A phenylalanine on one of the helices of Enhancer of rudimentary homolog, here from the mojavensis species complex, lies amid leucines and charged side chains at the site where an antibody Fv is modelled to bind. All structures and effects on binding described here come from computation, and none has been measured.

The target sequence is: MPHIIVLLQSTHHWASRTYLEYESIDDCMDALCRIFEGFMRLKNLYVDNKNYLLELFNFLDTLEDISCVVMQGDSNMYTPHNKLWIKEQLFLRLDRLDCDGMGY

The starting Fv is: VH: QVQLQQSGPGLVKPSQTLSLTCGISGDSITSDDITWNWLRQSPSRGLEWLGRTYYDGGWYNDYAVSMKSRITINPDTSRNQFSLQLNSVTPEDTAVYYCARGSLGSNAGVLWAFDVWGRGTLVTVSS VL: QSVLTQPPSASGTPGQRVTISCSGSSSNSGGRAINWYQQVPGKPPKLLIYYSSSRPSGVSDRFSGSKSGTSASLAISGLQSEDEADYYCEAFDGSQSSSVFGGGTKLTVL

In silico complex, binder last:
């Protein structure tokens, strides 16, 4: 069973609703970064390293909706989380990667 | 220029409820990527985060684990303010209480920080 | 789970460079982005440094921050008498959606 399920709607059309499943919060946050970077490449845009997090957040804000559900321990029950929670987890993930020696 | 105006009584008897209010000017309580926080400061405990409220398609609260059984933070959109209620107070709750705006990554140039603070309200819990 | 440890005091003379450390007690999450606040007696805290090394608009470039591993430092160059204050570090704990503060450092300007 997936640990986290992201629910997103990319445009105003209800048919643009989809979901993504991941085995960990870290995998999910890494995948959201890859989706953002892929979107920027399709637009022939370069993401400035100094503004990466702000541009990632702006990308998330272009979606009509994004939320997720996260498994509670080893149960079959899931806790819902909103876009702000996702932004917090992205911030923390990127900060950990930066602090683990990427700044040297 | 965002400003926070605190109000509420400075003296509360043990076992009663501490109630404070924080008014917001220069910003909206429903602003994106903003959280509205209560903190306190005492000589014995230093600075402690108590909890927050914020709007993200609906209202959400997060509370410090140590406070969850006694604390309530409520937004009031019509008055552009938010409140703190802390039940069953003891002398250990004597502190200066602050409200603060938390910025979570925005065009405001501050990320993941308490960038605006109220002036503080000394609340003494004494019989 | 997280405790931020600061020295309880620091001192310097005008013009000197002073550093204040902030270290985490947990190694399982790696380092965290650290914010720094200045509190002049009788006033609320004021944001000095966010995201470990960034300065808000209006904060003097005499203040700088750095981070290495689970430890962060605030540096104050060209020390002035008005820098006499308490300094706090702070980090967000994503596991509890909460903020944790260090115990504070009282800076005395001799």
């Amino acid at each position: 069973m997936p640990h986290i399920i992201v629910l997103l709607q990319s445009t105003h059309h209800w048919a643009s609703r989809t979901y993504l499943e991941y085995e960990s919060i870290d995998d999910c946050m890494d995948a959201l970064c890859r989706i953002f970077e892929g979107f920027m490449r399709l637009k022939n845009l370069y993401v400035d390293n100094k503004n990466y997090l702000l541009e990632l957040f702006n990308f998330l804000d272009t979606l009509e909706d994004i939320s997720c559900v996260v498994m509670q321990g080893d149960s079959n029950m899931y806790t819902p989380h909103n876009k702000l929670w996702i932004k917090e987890q992205l911030f923390l993930r990127l900060d950990r990667l930066d602090c683990d020696g990427m700044g040297y | 220029q965002v400003q926070l105006q605190q109000s509420g009584p400075g003296l509360v008897k043990p076992s009663q409820t501490l109630s404070l209010t924080c008014g917001i000017s220069g910003d909206s309580i429903t602003s994106d990527d903003i959280t509205w926080n209560w903190l306190r400061q005492s000589p014995s405990r230093g600075l402690e985060w108590l909890g927050r409220t914020y709007y993200d398609g609906g209202w959400y609260n997060d509370y410090a684990v140590s406070m969850k059984s006694r604390i309530t933070i409520n937004p009031d959109t019509s008055r552009n303010q938010f409140s703190l209620q802390l039940n069953s107070v003891t002398p250990e709750d004597t502190a200066v209480y602050y409200c603060a705006r938390g910025s979570l990554g925005s065009n405001a140039g501050v990320l993941w920080a308490f960038d605006v603070w109220g002036r503080g309200t000394l609340v003494t819990v004494s019989s | 789970q997280s405790v931020l440890t600061q020295p309880p005091s620091a001192s310097g003379t005008p013009g000197q460079r002073v550093t204040i450390s902030c270290s985490g007690s947990s190694s399982n999450s790696g380092g965290r982005a650290i914010n720094w606040y200045q509190q002049v007696p009788g006033k609320p805290p004021k944001l000095l440094i966010y995201y470990s090394s960034s300065r808000p608009s209006g904060v003097s470039d005499r203040f700088s921050g750095s981070k290495s591993g689970t430890s962060a430092s605030l540096a104050i160059s060209g020390l002035q008498s008005e820098d006499e204050a308490d300094y706090y570090c702070e980090a967000f704990d994503g596991s509890q959606s909460s903020s944790v503060f260090g115990g504070g450092t009282k800076l005395t300007v001799l």

Numbering runs sequentially along each chain. Binder residues are marked VH or VL, and unmarked residues belong to the target. The phenylalanine is F91, which shares a helix with L84, K87, E88, L92 and D95. N82 sits in the loop just before it, while L53, L54, F57 and D61 form another helical stretch. Each trial is compared with the baseline, the best design so far.

What happens when the starting design receives VH D33R + VL Y51I? Computed binding goes down sharply. In the baseline, VH D33 in CDR-H1 forms a salt bridge with K87, though it also lies near the like-charged D61, and VL Y51 in CDR-L2 packs against F91. The variant has no reliable pose, so its contacts are unknown. Arginine might suit D61 but would face a positive lysine, and isoleucine lacks a ring to lay against F91. Either change could be responsible, and neither is kept.

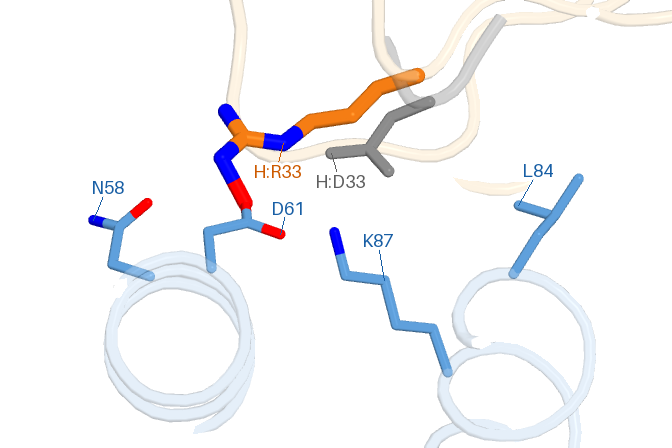
VH D33R is shown near N58, D61, L84 and K87, with the old side chain gray, the new one orange and target residues blue, as in all the close-ups. Only one of the repeated predictions is pictured each time, with dashes for its possible hydrogen bonds; only those that persist from model to model count as bonds in the text.

How does VH G105V + VL R32L compare with the start? It is a better predicted binder and becomes the baseline. In CDR-H3, the glycine only grazes L54 and F57, whereas valine rests against both. In CDR-L1, the arginine hardly reaches D95, whereas the leucine hydrogen-bonds to it through the backbone.

Other contacts shift too. VH V110 now meets L53, F57 and F91, VH L111 leaves L53 and F91, and VH D33 stops packing against K87 while keeping its salt bridge. Better coverage of the hydrophobic patch is a plausible source of the gain, but the two mutations share the credit.

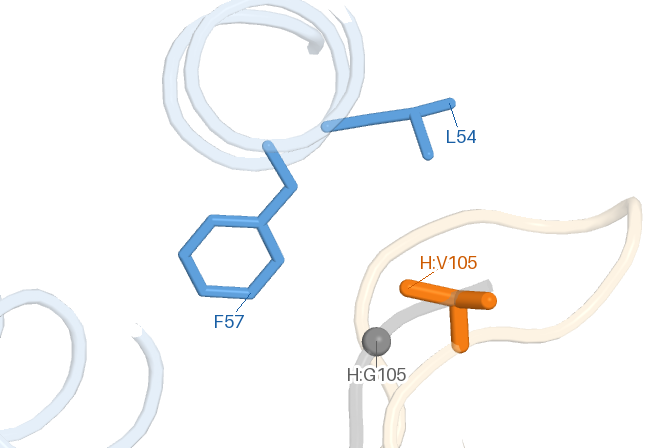
VH G105V is shown beside L54 and F57.

What does VH R52I do on its own? The design ranks far lower, and the mutation is dropped. VH R52 in CDR-H2 makes a salt bridge with E88, which a short, uncharged isoleucine cannot supply. No dependable pose emerges for the variant. Since this is the only change, the loss belongs to this position, and the likely reason is that the glutamate is left without its positive partner.

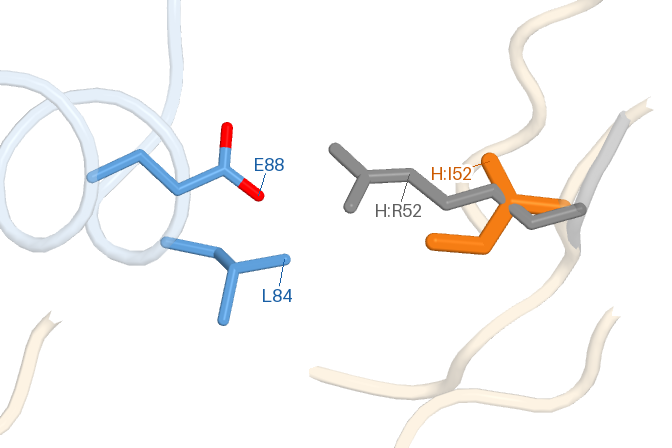
VH R52I is shown near L84 and E88, with the variant laid onto the baseline pose.

Where does VH Y60R + VH L104N rank? It falls far below the baseline, which stays as it is. VH Y60 in CDR-H2 lies against N82, and VH L104 in CDR-H3 lies against L84. The variant cannot be placed on the target with confidence. Trading a flat ring for a flexible charged chain, and a leucine for a polar amide, may weaken both contacts, although their separate effects are unknown.

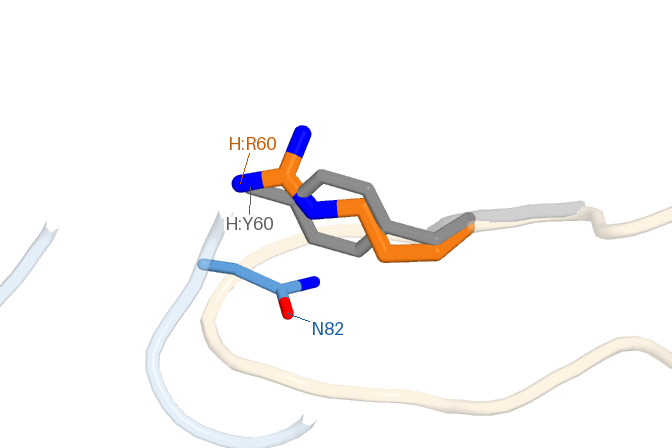
VH Y60R is shown next to N82, with the variant superimposed on the baseline pose.

What follows from VH A108E + VL G31S? Computed binding goes up, and both mutations are carried forward. VL G31 in CDR-L1 only brushes D95 and R96, while the serine packs against L92 and hydrogen-bonds to D95. A small hydroxyl side chain is well suited to a carboxylate at close range. VH position 108 in CDR-H3 has no lasting target contact as either alanine or glutamate. The serine therefore offers the visible explanation, but an indirect contribution from the glutamate cannot be excluded.

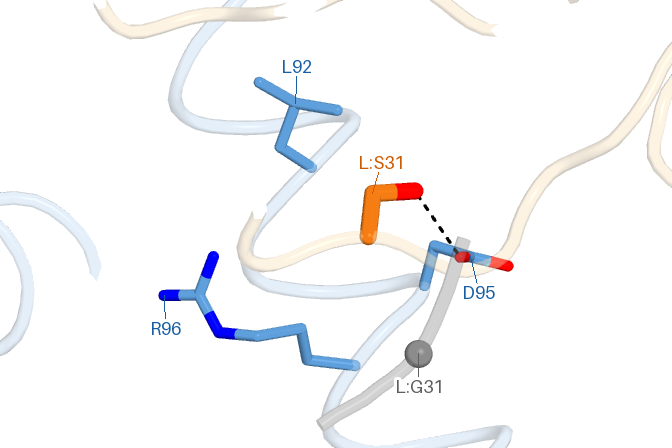
VL G31S is shown among L92, D95 and R96, with the earlier binder laid onto the new pose.

How does the design respond to VH L104S + VL S97Y? It becomes a much poorer predicted binder, so the pair is discarded. VH L104 now packs against L84 and K87, and VL S97 in CDR-L3 is only just in touch with W85 and E88. The variant yields no trustworthy pose. Serine removes most of the leucine's nonpolar surface, and tyrosine may need more room than its position offers. Both polar replacements for VH L104 accompany large losses, which suggests a need for hydrophobic bulk, though neither is tested alone.

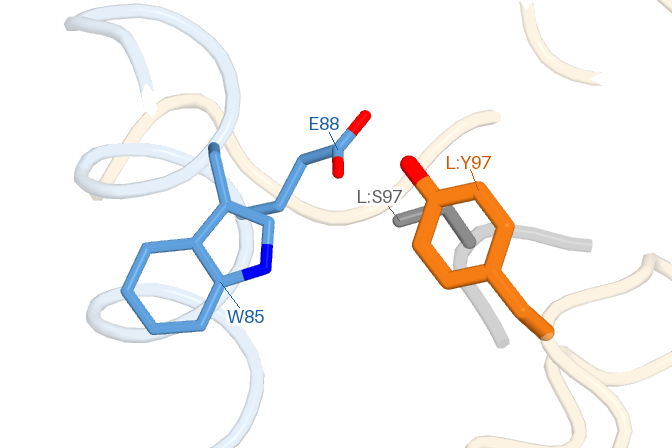
VL S97Y is shown near W85 and E88, with the variant overlaid on the baseline pose.

What is the effect of VH D33L + VH V105L? The variant ranks much lower and is not retained. Its position on the target is uncertain, so only the old contacts can guide an explanation. Leucine at VH 33 would remove the repulsion from D61 but also the salt bridge to K87. Leucine at VH 105 is still hydrophobic, yet may be too long for the space valine fills beside L54 and F57. As with arginine earlier, replacing VH D33 coincides with a large loss, hinting that the salt bridge outweighs the nearby like charge.

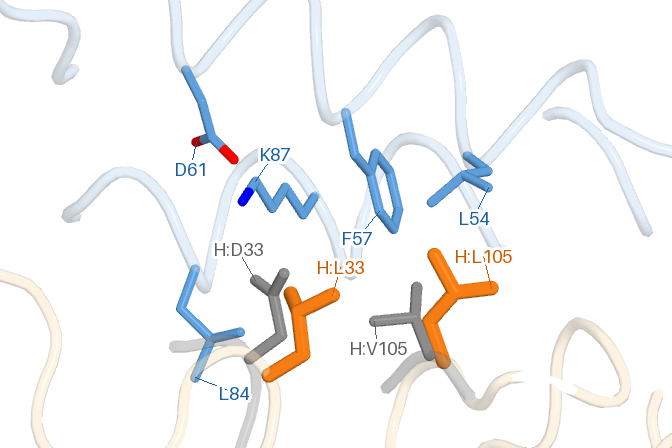
VH D33L + VH V105L is shown with L54, F57, D61, L84 and K87.

How does VH Y54S + VL L32I fare? Computed binding drops steeply, leaving the baseline unchanged. VH Y54 in CDR-H2 hydrogen-bonds to N82 and packs against N82 and L84, but serine scarcely reaches either. Nearby, VH D56 loses its hydrogen bond to the L84 backbone. VL L32 has its backbone bond to D95 and a contact with C99, while isoleucine keeps only a faint touch on D95.

Serine retains a hydroxyl without the ring that holds it out toward the target. Isoleucine branches closer to the backbone than leucine and may disturb the loop. Contacts weaken at both positions, so the loss cannot be assigned to one.

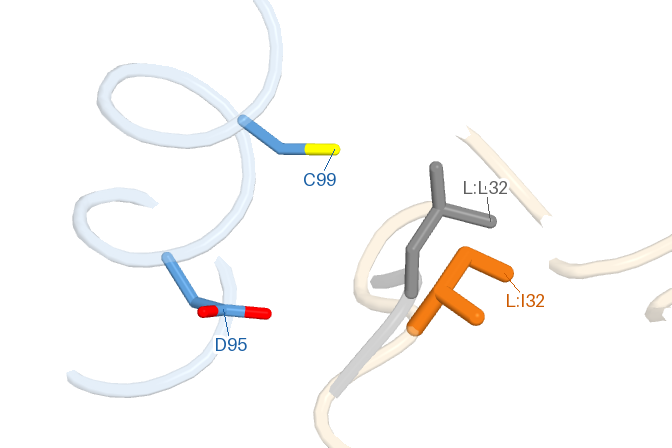
VL L32I is shown beside D95 and C99.

What comes of VL S31I + VL L32R? This is a poorer predicted binder, and the baseline stands. Isoleucine at VL 31 makes no stable target contact, giving up the serine's packing on L92 and its hydrogen bond to D95. Arginine, the original residue at VL 32, loses the leucine's contacts with D95 and C99 and instead lies against R96, bringing two positive charges together. Lost hydrogen bonding and added repulsion could each account for the decline.

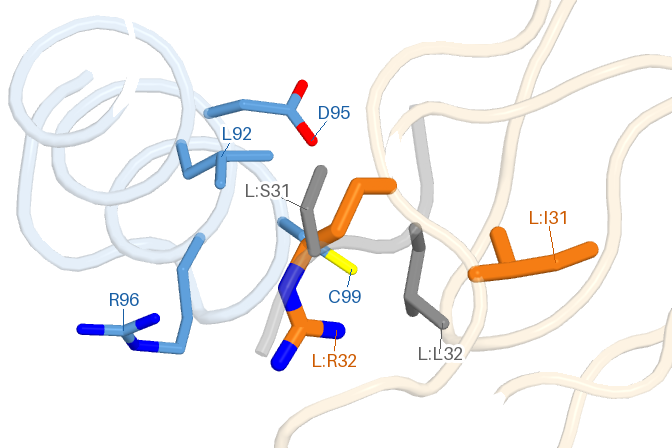
VL S31I + VL L32R is shown with L92, D95, R96 and C99.

Where does VH T35I + VL F92N leave the design? It ranks far below the baseline and is set aside. VH T35 in CDR-H1 has only marginal contact with L84, while VL F92 in CDR-L3 packs against E88 and L92. No convincing pose is found for the variant. Asparagine is smaller and more polar than phenylalanine and would probably cover L92 poorly, but the bulkier isoleucine could also unsettle its surroundings.

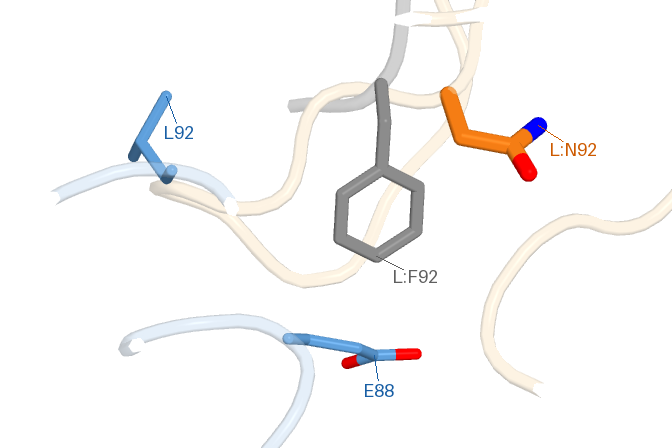
VL F92N is shown next to E88 and L92.

What does the single mutation VH W112F do? Computed binding rises greatly, and this design becomes the baseline. The CDR-H3 residue packs against E88 and F91 both before and after, so the contacts do not explain the gain. One possibility is that the bulky double ring of tryptophan fits awkwardly here and a slimmer side chain lets the interface settle.

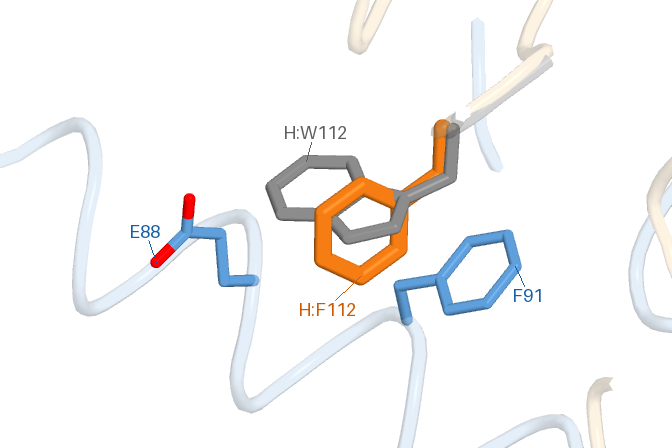
VH W112F is shown beside E88 and F91.

How does VH Y60D compare with this baseline? It is a far poorer predicted binder and is not adopted. The tyrosine packs against N82, and with aspartate the complex has no well-defined pose. This isolates a position previously changed only in a pair. Since large losses accompany both a positive and a negative replacement, the missing ring is a likelier cause than the sign of the charge.

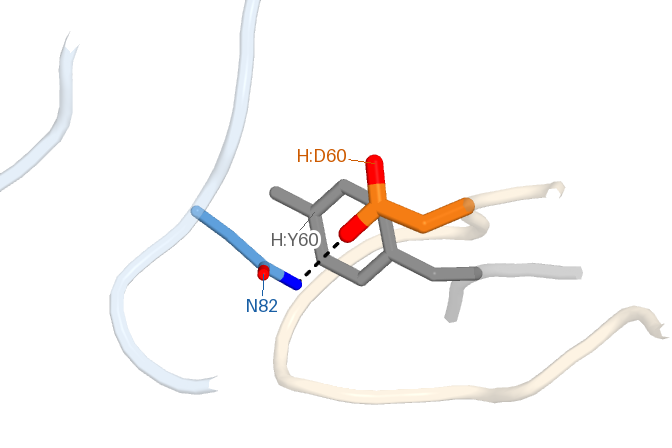
VH Y60D is shown near N82.

What happens with VH Y54G + VL Y51M? The design ranks far lower, and both tyrosines stay. In the baseline, VH Y54 hydrogen-bonds to N82 and covers N82 and L84, while VL Y51 packs against L53 and F91. The variant's placement is unreliable. Glycine removes a side chain altogether, and methionine offers a flexible chain in place of a rigid face. This agrees with the earlier losses involving these tyrosines, although neither is changed alone.

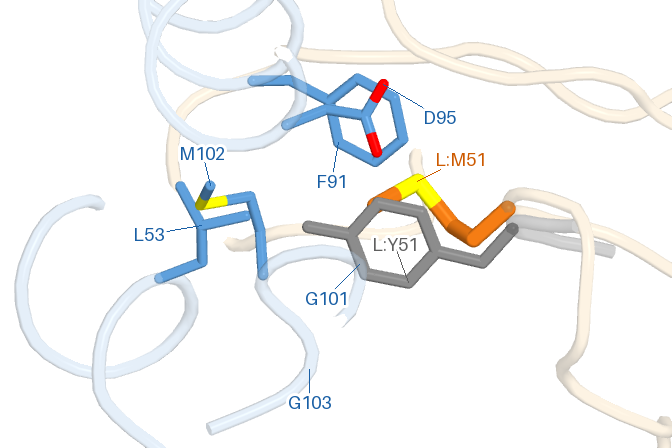
VL Y51M is shown near L53, F91 and D95, with the variant laid onto the baseline pose.

What is the result of VH F112R? Computed binding stays about level, so the baseline keeps its phenylalanine. Arginine still packs against F91 but no longer against E88, and it forms no salt bridge with that glutamate. Its long chain and flat charged end may serve about as well as a ring against F91. The position evidently does not require an aromatic residue, which fits the idea that tryptophan's bulk is the drawback.

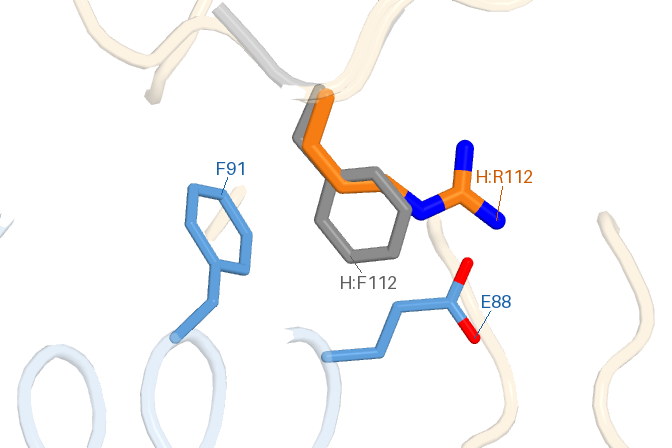
VH F112R is shown beside E88 and F91.

How does VH V110Y + VH F112Y rank? It comes out much lower, and neither mutation is kept. VH V110 in CDR-H3 nestles among L53, L54, F57 and F91, and VH F112 lies against E88 and F91. The variant gives no credible pose. Tyrosine could overfill the valine's hydrophobic niche, and the added hydroxyl at VH 112 may also fit poorly. Because that position accepts arginine, crowding at VH 110 is the more tempting explanation, but it remains untested.

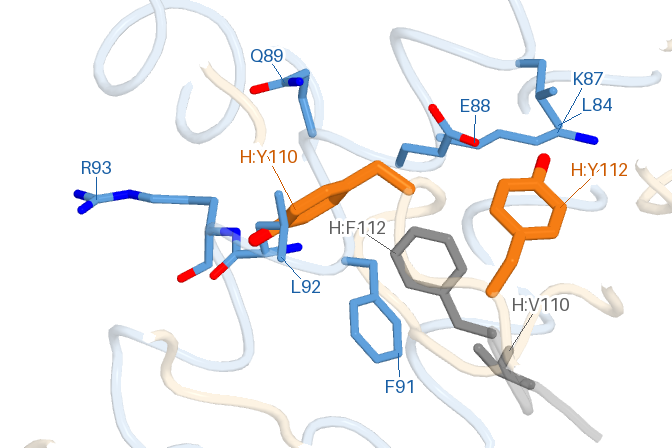
VH V110Y + VH F112Y is shown near K87, E88, F91 and L92, with the variant superimposed on the baseline pose.

The best design overall carries VH G105V + VH A108E + VH W112F + VL G31S + VL R32L. It is a far better predicted binder than the start, and its interface is modelled with confidence.

Its sequence is: VH: QVQLQQSGPGLVKPSQTLSLTCGISGDSITSDDITWNWLRQSPSRGLEWLGRTYYDGGWYNDYAVSMKSRITINPDTSRNQFSLQLNSVTPEDTAVYYCARGSLVSNEGVLFAFDVWGRGTLVTVSS VL: QSVLTQPPSASGTPGQRVTISCSGSSSNSGSLAINWYQQVPGKPPKLLIYYSSSRPSGVSDRFSGSKSGTSASLAISGLQSEDEADYYCEAFDGSQSSSVFGGGTKLTVL

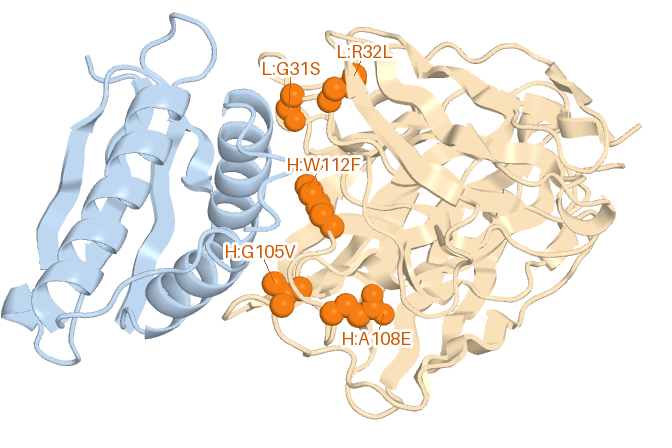
The whole final complex is shown with the target pale blue, the binder pale orange and the side chains that differ from the start as orange spheres.

On the hydrophobic patch of L53, L54, F57 and F91, the predictions favor compact nonpolar residues at VH 105 and VH 110, with leucine at VH 104 and aromatic rings at VL 51 and VL 92 around them. At VH 112, phenylalanine or arginine is preferred to tryptophan. Around N82 and L84, they favor the tyrosines at VH 54 and VH 60, alongside VH D56, which hydrogen-bonds to the target backbone.

The charged residues call for matching partners: VH R52 for E88, VH D33 for K87, and framework residue VL K67 for D95. D95 also takes hydrogen bonds from VL S31 and the backbone at VL L32 and VL A33. The predictions most clearly discourage replacing VH R52 with a hydrophobic residue or VH Y60 with a charged one. On the weaker evidence of paired mutations, they also argue against removing the other contacting rings at VH 54, VL 51 and VL 92, replacing VH D33, making VH 104 polar, enlarging the two valines or placing a positive charge beside R96.